# Shaping a minibinder against a GNAT acetyltransferase

The target is a GNAT family acetyltransferase from Bacillales, and the binder is a 66-residue minibinder with two helices.

Target sequence: MDIKVLSECAELIPAIACIQQMEMRIPQNRNYQQAVAKFTQRSLNNNCLPLALVAIEDSLPVGSVSLIENELYSHSHLSPWVATLFVSSHYRGKGIGLRLMQEIELVASKSLGFKRLFLYTDSAAEYYRKINWQVVEVVKPQGRPESVLMSKQLI

Starting binder: RRRRTAKQERKIEELEEDLEALEEAVEELEEWANNKGANEQMKEILKYLKREVRKLRRKLRRMKRQ

Structure prediction before any mutation:
Amino acid sequence: MDIKVLSECAELIPAIACIQQMEMRIPQNRNYQQAVAKFTQRSLNNNCLPLALVAIEDSLPVGSVSLIENELYSHSHLSPWVATLFVSSHYRGKGIGLRLMQEIELVASKSLGFKRLFLYTDSAAEYYRKINWQVVEVVKPQGRPESVLMSKQLI
Amino acid sequence: RRRRTAKQERKIEELEEDLEALEEAVEELEEWANNKGANEQMKEILKYLKREVRKLRRKLRRMKRQ
């Protein structure tokens, strides 16, 4: 299993967009061309925001995670955000999600010089606590389940 | 007779919308791949995605029968 910066495998964007839509099933993710455009924007560079990482196993793009400037309108003063983390259901339980999180945190701290990261999640707060993310507050995005805003200090 | 709640019917509708969007996405991916001359990697990706869509379609049918 290899982790690549999306800029190095942009030809996989059409497939990644499809897999993201399959694995992150919410109304906001039902527009395929919008997903393609999103990953295209995140593929333009490897040394500034926005960017994404892709996990490759068996020649398949089995997961991804992104680092972006803004996520929640209500919290536009917070940046950057870890977002769009998914792993194909067939490949879950193999530590791929953990590896993606470890790599995006390293890129953020070592390559981009960030000291703190943010994310929000509706169902996985306990997972993120186990890898040293802290709860900041509870939020209720319109049209989505109640969620937890979390942060991690990188040093 | 039918015992579904409004919540269960909403779940069925959401899965229908998700599945319709996914079927469109897989069709667009396949069209893109065909235009570029799909390589073995893309063929394996399409095979995987089509299998996963079929699983969701079966799930939806089961939910509608209850």

The site combines a largely nonpolar helical surface (target Pro14, Ala15, Cys18 and Met22) with target Tyr32, Leu60 and Pro61, and a positively charged loop carrying target Arg25 and Arg30. Below, residues belong to the binder unless marked as the target's.

All structures and binding outcomes here are computed, not measured. Each design mutates the best one so far, called the reference, and is compared with it.

## 1. E14L, E17R, E28D

This variant is predicted to engage the target far less strongly than the starting reference, and has no reliable pose. In the first helix, Glu14 and Glu17 hold target Arg30 through a backbone hydrogen bond and a salt bridge, while Glu28 hydrogen-bonds to target Gln33. Arg17 plausibly turns attraction into repulsion, though any of the mutations could contribute.

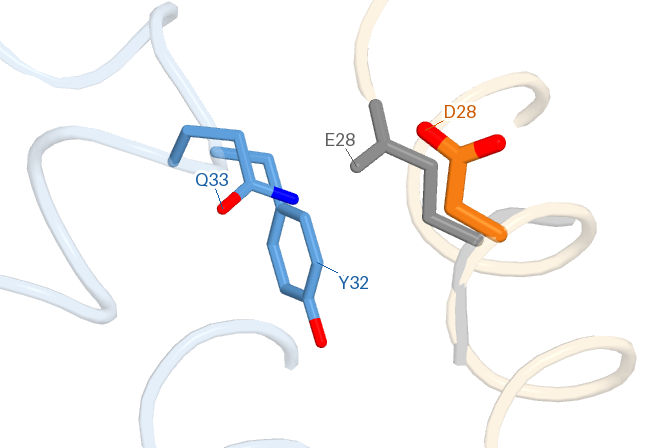
E28D laid onto the reference pose near target Tyr32 and Gln33, with the old side chain gray, the new one orange and target residues blue. Only one of the repeated predictions is pictured each time, with dashes for its possible hydrogen bonds; the discussion ignores those that don't recur across predictions.

## 2. E17Q, D18Y, L29P

With these mutations, the binder ends up binding much worse in the model, with no dependable placement. Glu17 and Asp18 both lose the charge that pairs with target Arg30. Proline replaces a leucine resting on target Pro14 and Ala15, and may also distort the helix.

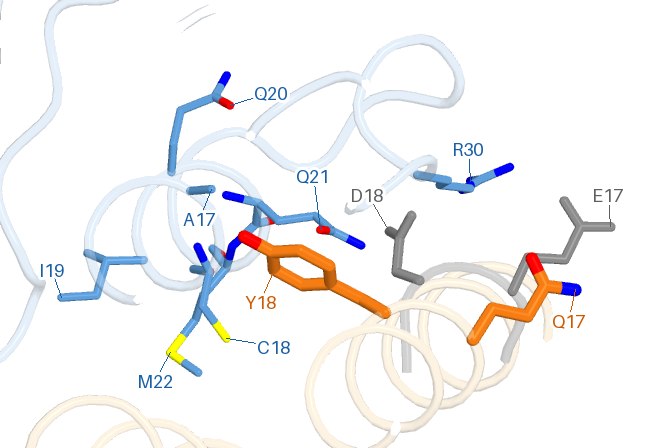
D18Y and E17Q laid onto the reference pose near target Gln21, Met22 and Arg30.

## 3. E17Y, D18W, A25L

Computed against the reference, the outcome is strongly negative for binding, and the pose is uncertain. Aromatic rings replace the acids paired with target Arg30, probably a poor substitute for charge. Leucine may also crowd the spot where Ala25 meets target Tyr32.

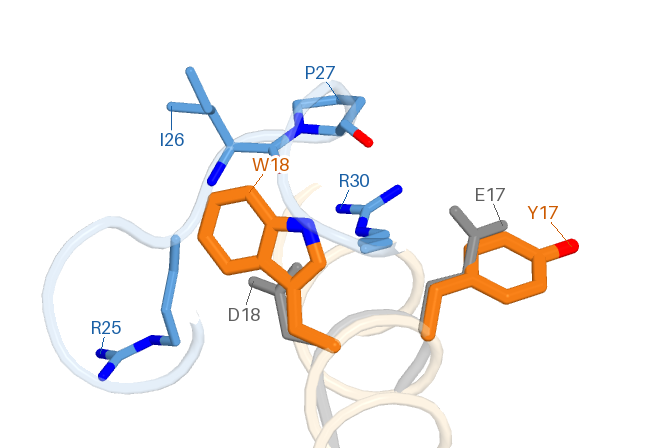
D18W and E17Y laid onto the reference pose near target Arg25 and Arg30.

## 4. I45G, Y48L, L49A

If the binder takes on these mutations, its engagement will likely be badly impaired. No convincing complex emerges. In the second helix, Ile45 covers target Ala15, Leu60 and Pro61, and Leu49 covers target Cys18 and Met22. Shrinking both presumably strips away nonpolar packing, whereas Tyr48 has only glancing contacts to lose.

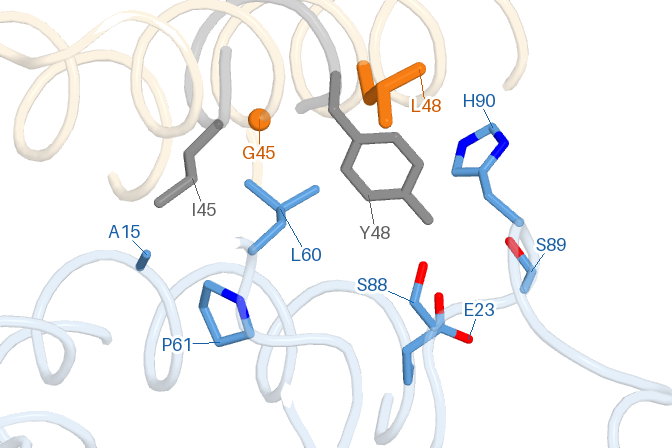
Y48L and I45G with target Ala15, Leu60, Pro61 and His90.

## 5. E17W, D18Y, Y48T

This variant's predicted grip is far looser, and its position is unresolved. Again aromatics replace the acids facing target Arg30, while threonine shortens the lightly engaged Tyr48. The repetition suggests that this loop needs some negative charge opposite it.

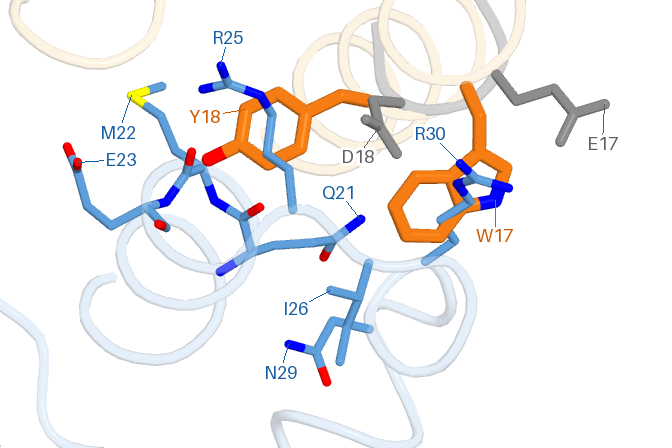
D18Y and E17W laid onto the reference pose near target Met22, Arg25 and Arg30.

## 6. E14P, Q41H, E52K

The variant is modelled to engage much less strongly, and it docks differently. His41 trades glutamine's hold on target Ser59 for target Ile19, Leu60, Pro61 and Tyr91. Meanwhile Pro14 loses the hydrogen bond to target Arg30, and Lys52 loses the packing on target Met22. The new contacts apparently cannot make up for the old arrangement.

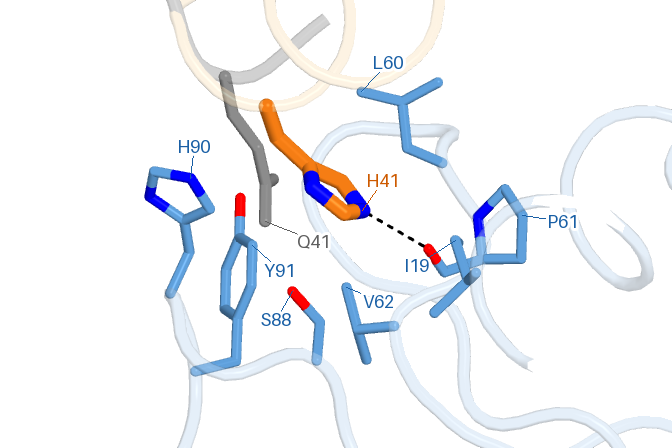
Q41H, with the old binder laid onto the new pose, near target Ile19, Leu60, Pro61 and Tyr91.

## 7. R3N, A21N, E28D

Here the binder ends up with much worse predicted binding. Position 3 makes no lasting contact either way. Asn21 merely brushes target Gln21, where alanine made a backbone hydrogen bond, and the shorter Asp28 hardly reaches target Tyr32 and Gln33. Trp32 gains target Glu11, but Glu17 stops packing on target Arg30, so the first helix seems less well seated.

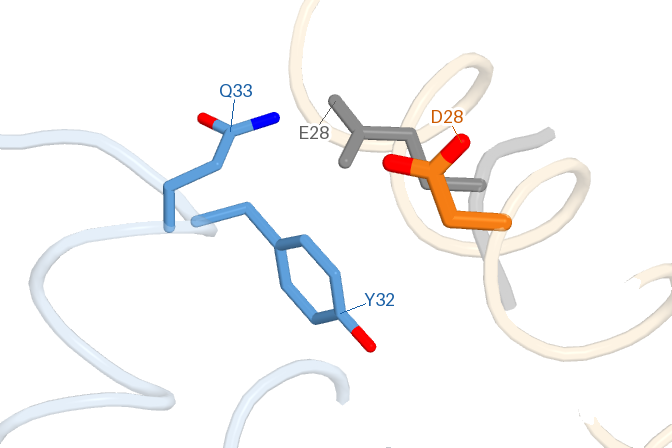
E28D with target Tyr32 and Gln33.

## 8. A21N, E24K, W32I

The computed outcome is positive for binding, and this design becomes the reference. The pose shifts. Asn21 leaves target Gln21 and Arg30 to pack on target Tyr32, joined by Lys24, whose predecessor had no stable contact. Ile32 keeps target Pro14 and adds target Glu11.

Elsewhere, Glu14 gains a salt bridge to target Arg25 and Asp18 packs on target Met22, although some earlier packing is lost. A21N also appeared in design 7, so its effect seems to depend on its companions.

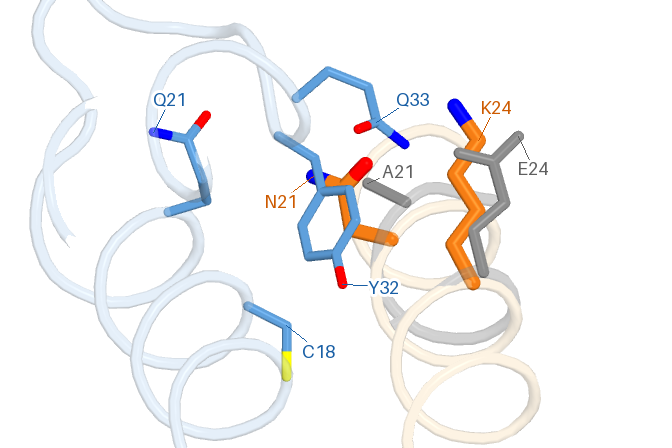
A21N and E24K, with the old binder laid onto the new pose, near target Gln21 and Tyr32.

## 9. E14M, Q41Y, M42F

With this set, engagement will likely be severely impaired. The binder adopts another pose, with Tyr41 leaving target Ser59 for a patch including target Ile19, His90 and Tyr91, and Phe42 meeting target Leu60 instead of Glu11. Uncharged Met14 loses the salt bridge to target Arg25, which may have helped fix the orientation.

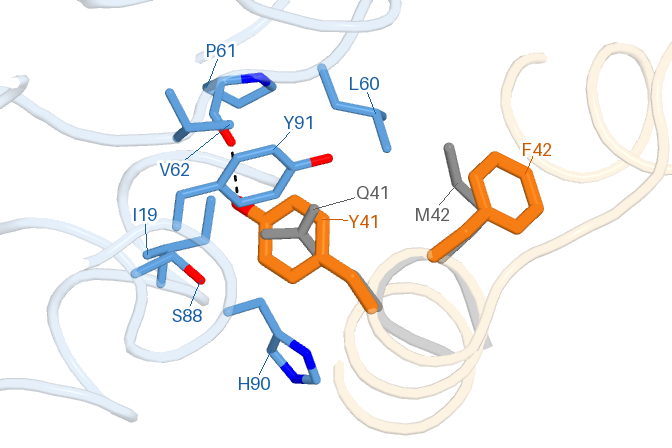
Q41Y and M42F, with the old binder laid onto the new pose, near target Ile19, Leu60, His90 and Tyr91.

## 10. M42Q, L49I, E52D

The modelled grip is much looser, with no trustworthy pose. In the reference, Met42 rests on target Glu11, Leu49 sits on target Ala15, and Glu52 grazes target His90. These contacts do not explain so large a loss from such mild substitutions.

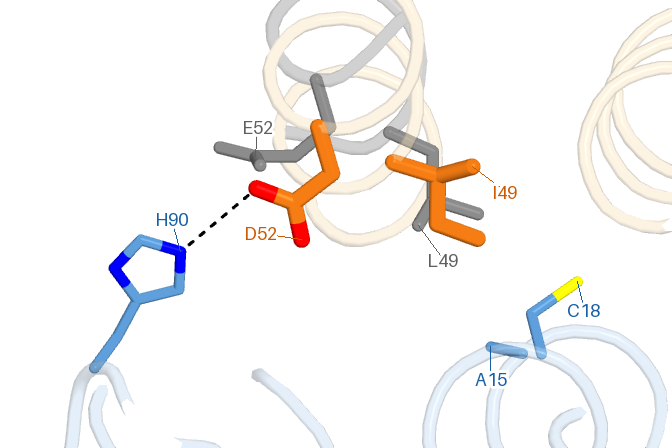
L49I and E52D with target Ala15, Cys18 and His90.

## 11. N21T, L29R, I45V

This variant is expected to engage far less strongly and finds no clear pose. Arginine brings charge to where Leu29 touches nonpolar target Pro14, one possible cause. The other mutations alter Asn21 against target Tyr32 and Ile45 against target Leu12, Leu60 and Pro61.

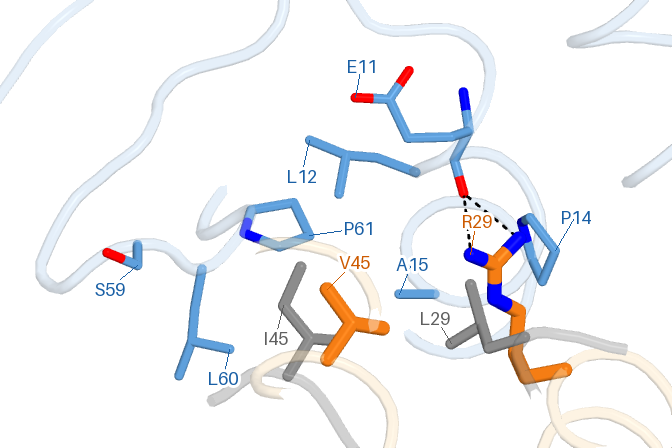
I45V and L29R with target Leu12, Pro14, Leu60 and Pro61.

## 12. E17D, D18G, L49M

As for these mutations, predicted binding ends up much worse. Met49 keeps target Ala15 and adds target Cys18, but Asp17 and Gly18 make no lasting contact. Their predecessors' salt bridges to target Arg30 and Arg25 vanish, as does that of Glu14. Releasing the arginine loop probably outweighs the added packing.

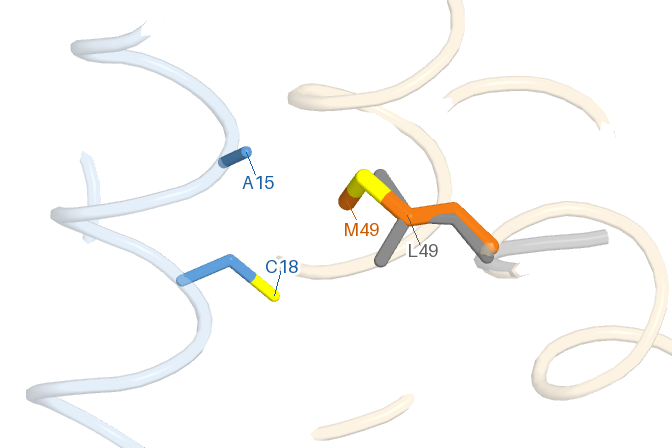
L49M with target Ala15 and Cys18.

## 13. E17A, E28D, Y48H

The computed outcome is roughly flat for binding, so the reference stays. Asp28 preserves the packing on target Pro14 and Tyr32 and the hydrogen bond to the latter, and His48 still rests on target Leu60. Ala17 gives up the salt bridge to target Arg30, and Glu44 leaves target Ser59. Neither contact appears essential in this pose.

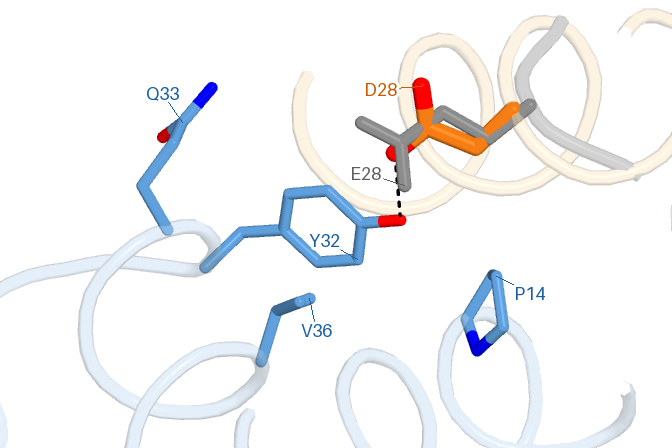
E28D with target Pro14 and Tyr32.

## 14. L29F, I45L, E52K

If the binder takes these on, its engagement will likely be greatly impaired. The model cannot place it with confidence. Phenylalanine may be too bulky against target Pro14, leucine reshapes the contact with target Leu12, Leu60 and Pro61, and lysine reverses the charge near target His90. Their effects cannot be separated.

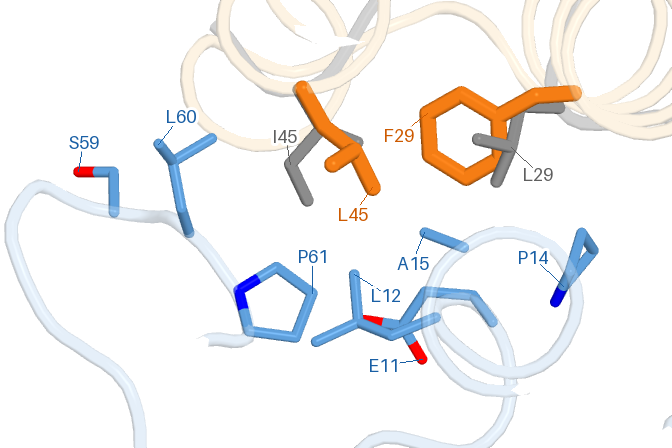
I45L and L29F with target Leu12, Pro14, Leu60 and Pro61.

## 15. A25P, M42F, K55R

The predicted grip is far looser. Pro25 keeps target Cys18 and Tyr32 but loses target Pro14. Phe42 still meets target Glu11, and position 55 stays unengaged. Tyr48 gains a hydrogen bond to target Ser88, yet Glu14 and Glu17 lose their salt bridges, perhaps because proline disturbs their helix.

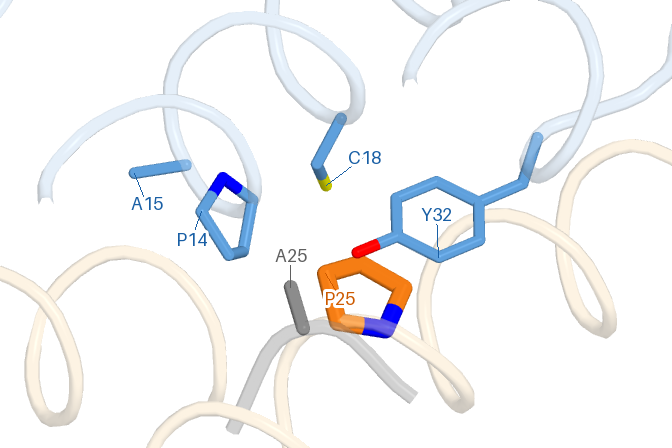
A25P with target Pro14, Cys18 and Tyr32.

## 16. E17R, D18E, A25I

This variant is predicted to engage much less strongly, without a credible pose. Ala25 nestles among target Pro14, Cys18 and Tyr32, where isoleucine may not fit. Arg17 could repel target Arg30, and Glu18 lengthens the acid paired with target Arg25.

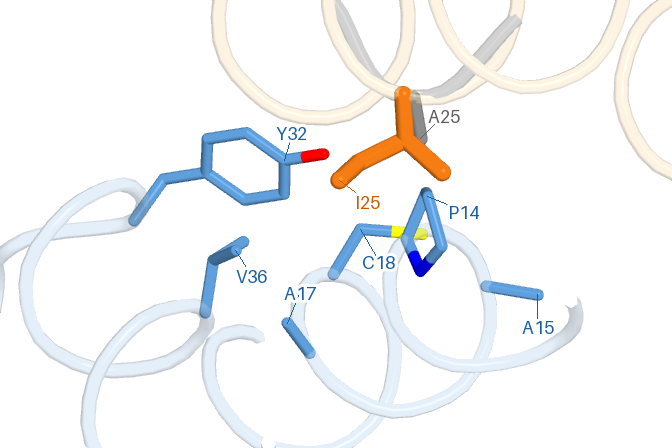
A25I laid onto the reference pose near target Pro14, Cys18 and Tyr32.

## 17. E28L, M42F, L49R

The binder ends up binding far worse in the model, with no settled placement. Leucine cannot reproduce Glu28's hydrogen bond to target Tyr32, and phenylalanine adds bulk beside target Glu11. Arg49 puts charge against nonpolar target Ala15, which is probably costly.

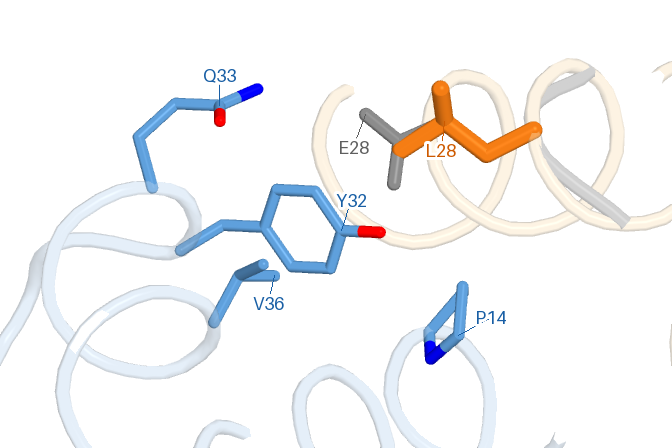
E28L laid onto the reference pose near target Pro14 and Tyr32.

## 18. Q41Y, I45T, Y48F

The computed outcome is positive for binding, making this the new reference. Tyr41 gives up glutamine's backbone hydrogen bond to target Ser59 but spreads across target Lys4, Leu12, Ile56 and Ser59. The smaller Thr45 retains only target Pro61, possibly leaving room for that ring. Phe48 keeps target Leu60 and adds target His90.

New hydrogen bonds link Asn39 to target Glu11 and Glu52 to target His90. Since Q41Y also appeared in design 9, the credit goes to the combination.

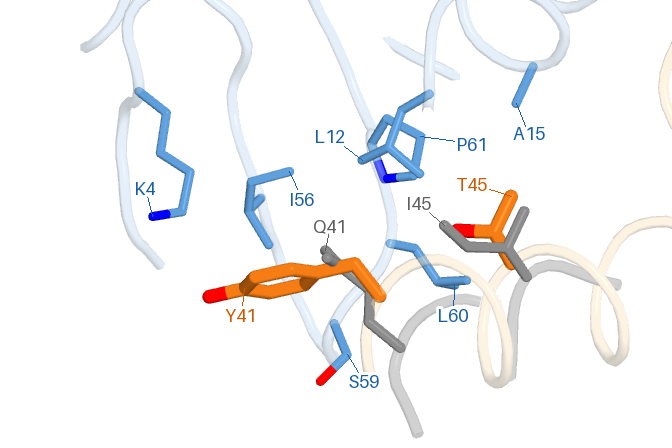
I45T and Q41Y with target Lys4, Leu12, Ile56, Ser59 and Pro61.

## 19. E17T, L29S, K64R

With these mutations, engagement will likely be about preserved, and the reference stays. Thr17 packs on target Arg30 in place of a salt bridge, Ser29 only skims target Pro14 and Ala15, and position 64 remains unengaged. Positions 17 and 29 thus seem to accept small, uncharged side chains.

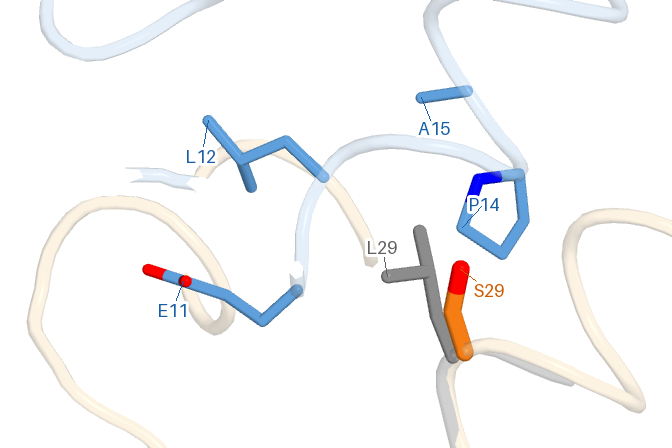
L29S with target Pro14 and Ala15.

## What this target wants from a binder

The best design is design 18, carrying A21N, E24K, W32I, Q41Y, I45T and Y48F. It is predicted to bind far better than the start, with a confidently modelled interface.

Final binder: RRRRTAKQERKIEELEEDLENLEKAVEELEEIANNKGANEYMKETLKFLKREVRKLRRKLRRMKRQ

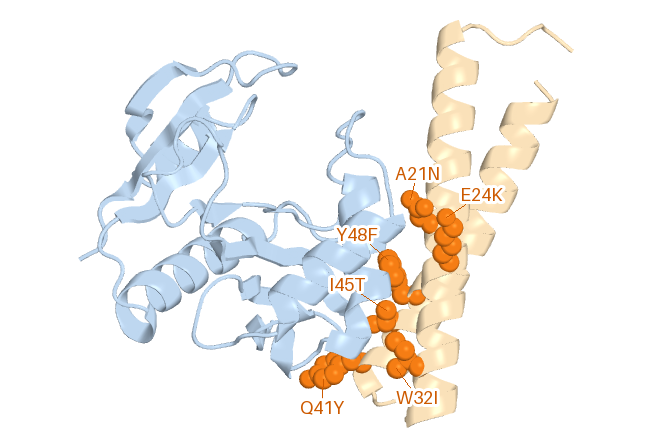
The final complex, with the target pale blue, the binder pale orange and side chains that differ from the start as orange spheres.

Because the mutations came in groups, preferences at single positions are inferences. The predictions favor acids at 14 and 18 facing the target's arginine loop. Position 17 tolerates alanine or threonine, but designs with arginine or aromatics there fared badly.

Around target Tyr32, they favor Asn21, Lys24, a small Ala25 and a hydrogen-bonding acid at 28. Leu22 covers target Cys18 and Met22, Leu29 and Ile32 meet target Pro14, and Leu49 rests on target Ala15. On the second helix, they favor aromatic Tyr41 and Phe48 around a compact Thr45, with Met42 against target Glu11 and Glu52 hydrogen-bonding to target His90.

The predictions argue against proline in the first helix, bulk at 25, positive charge at 29, 49 or 52, and gaining local packing while letting go of the arginine loop.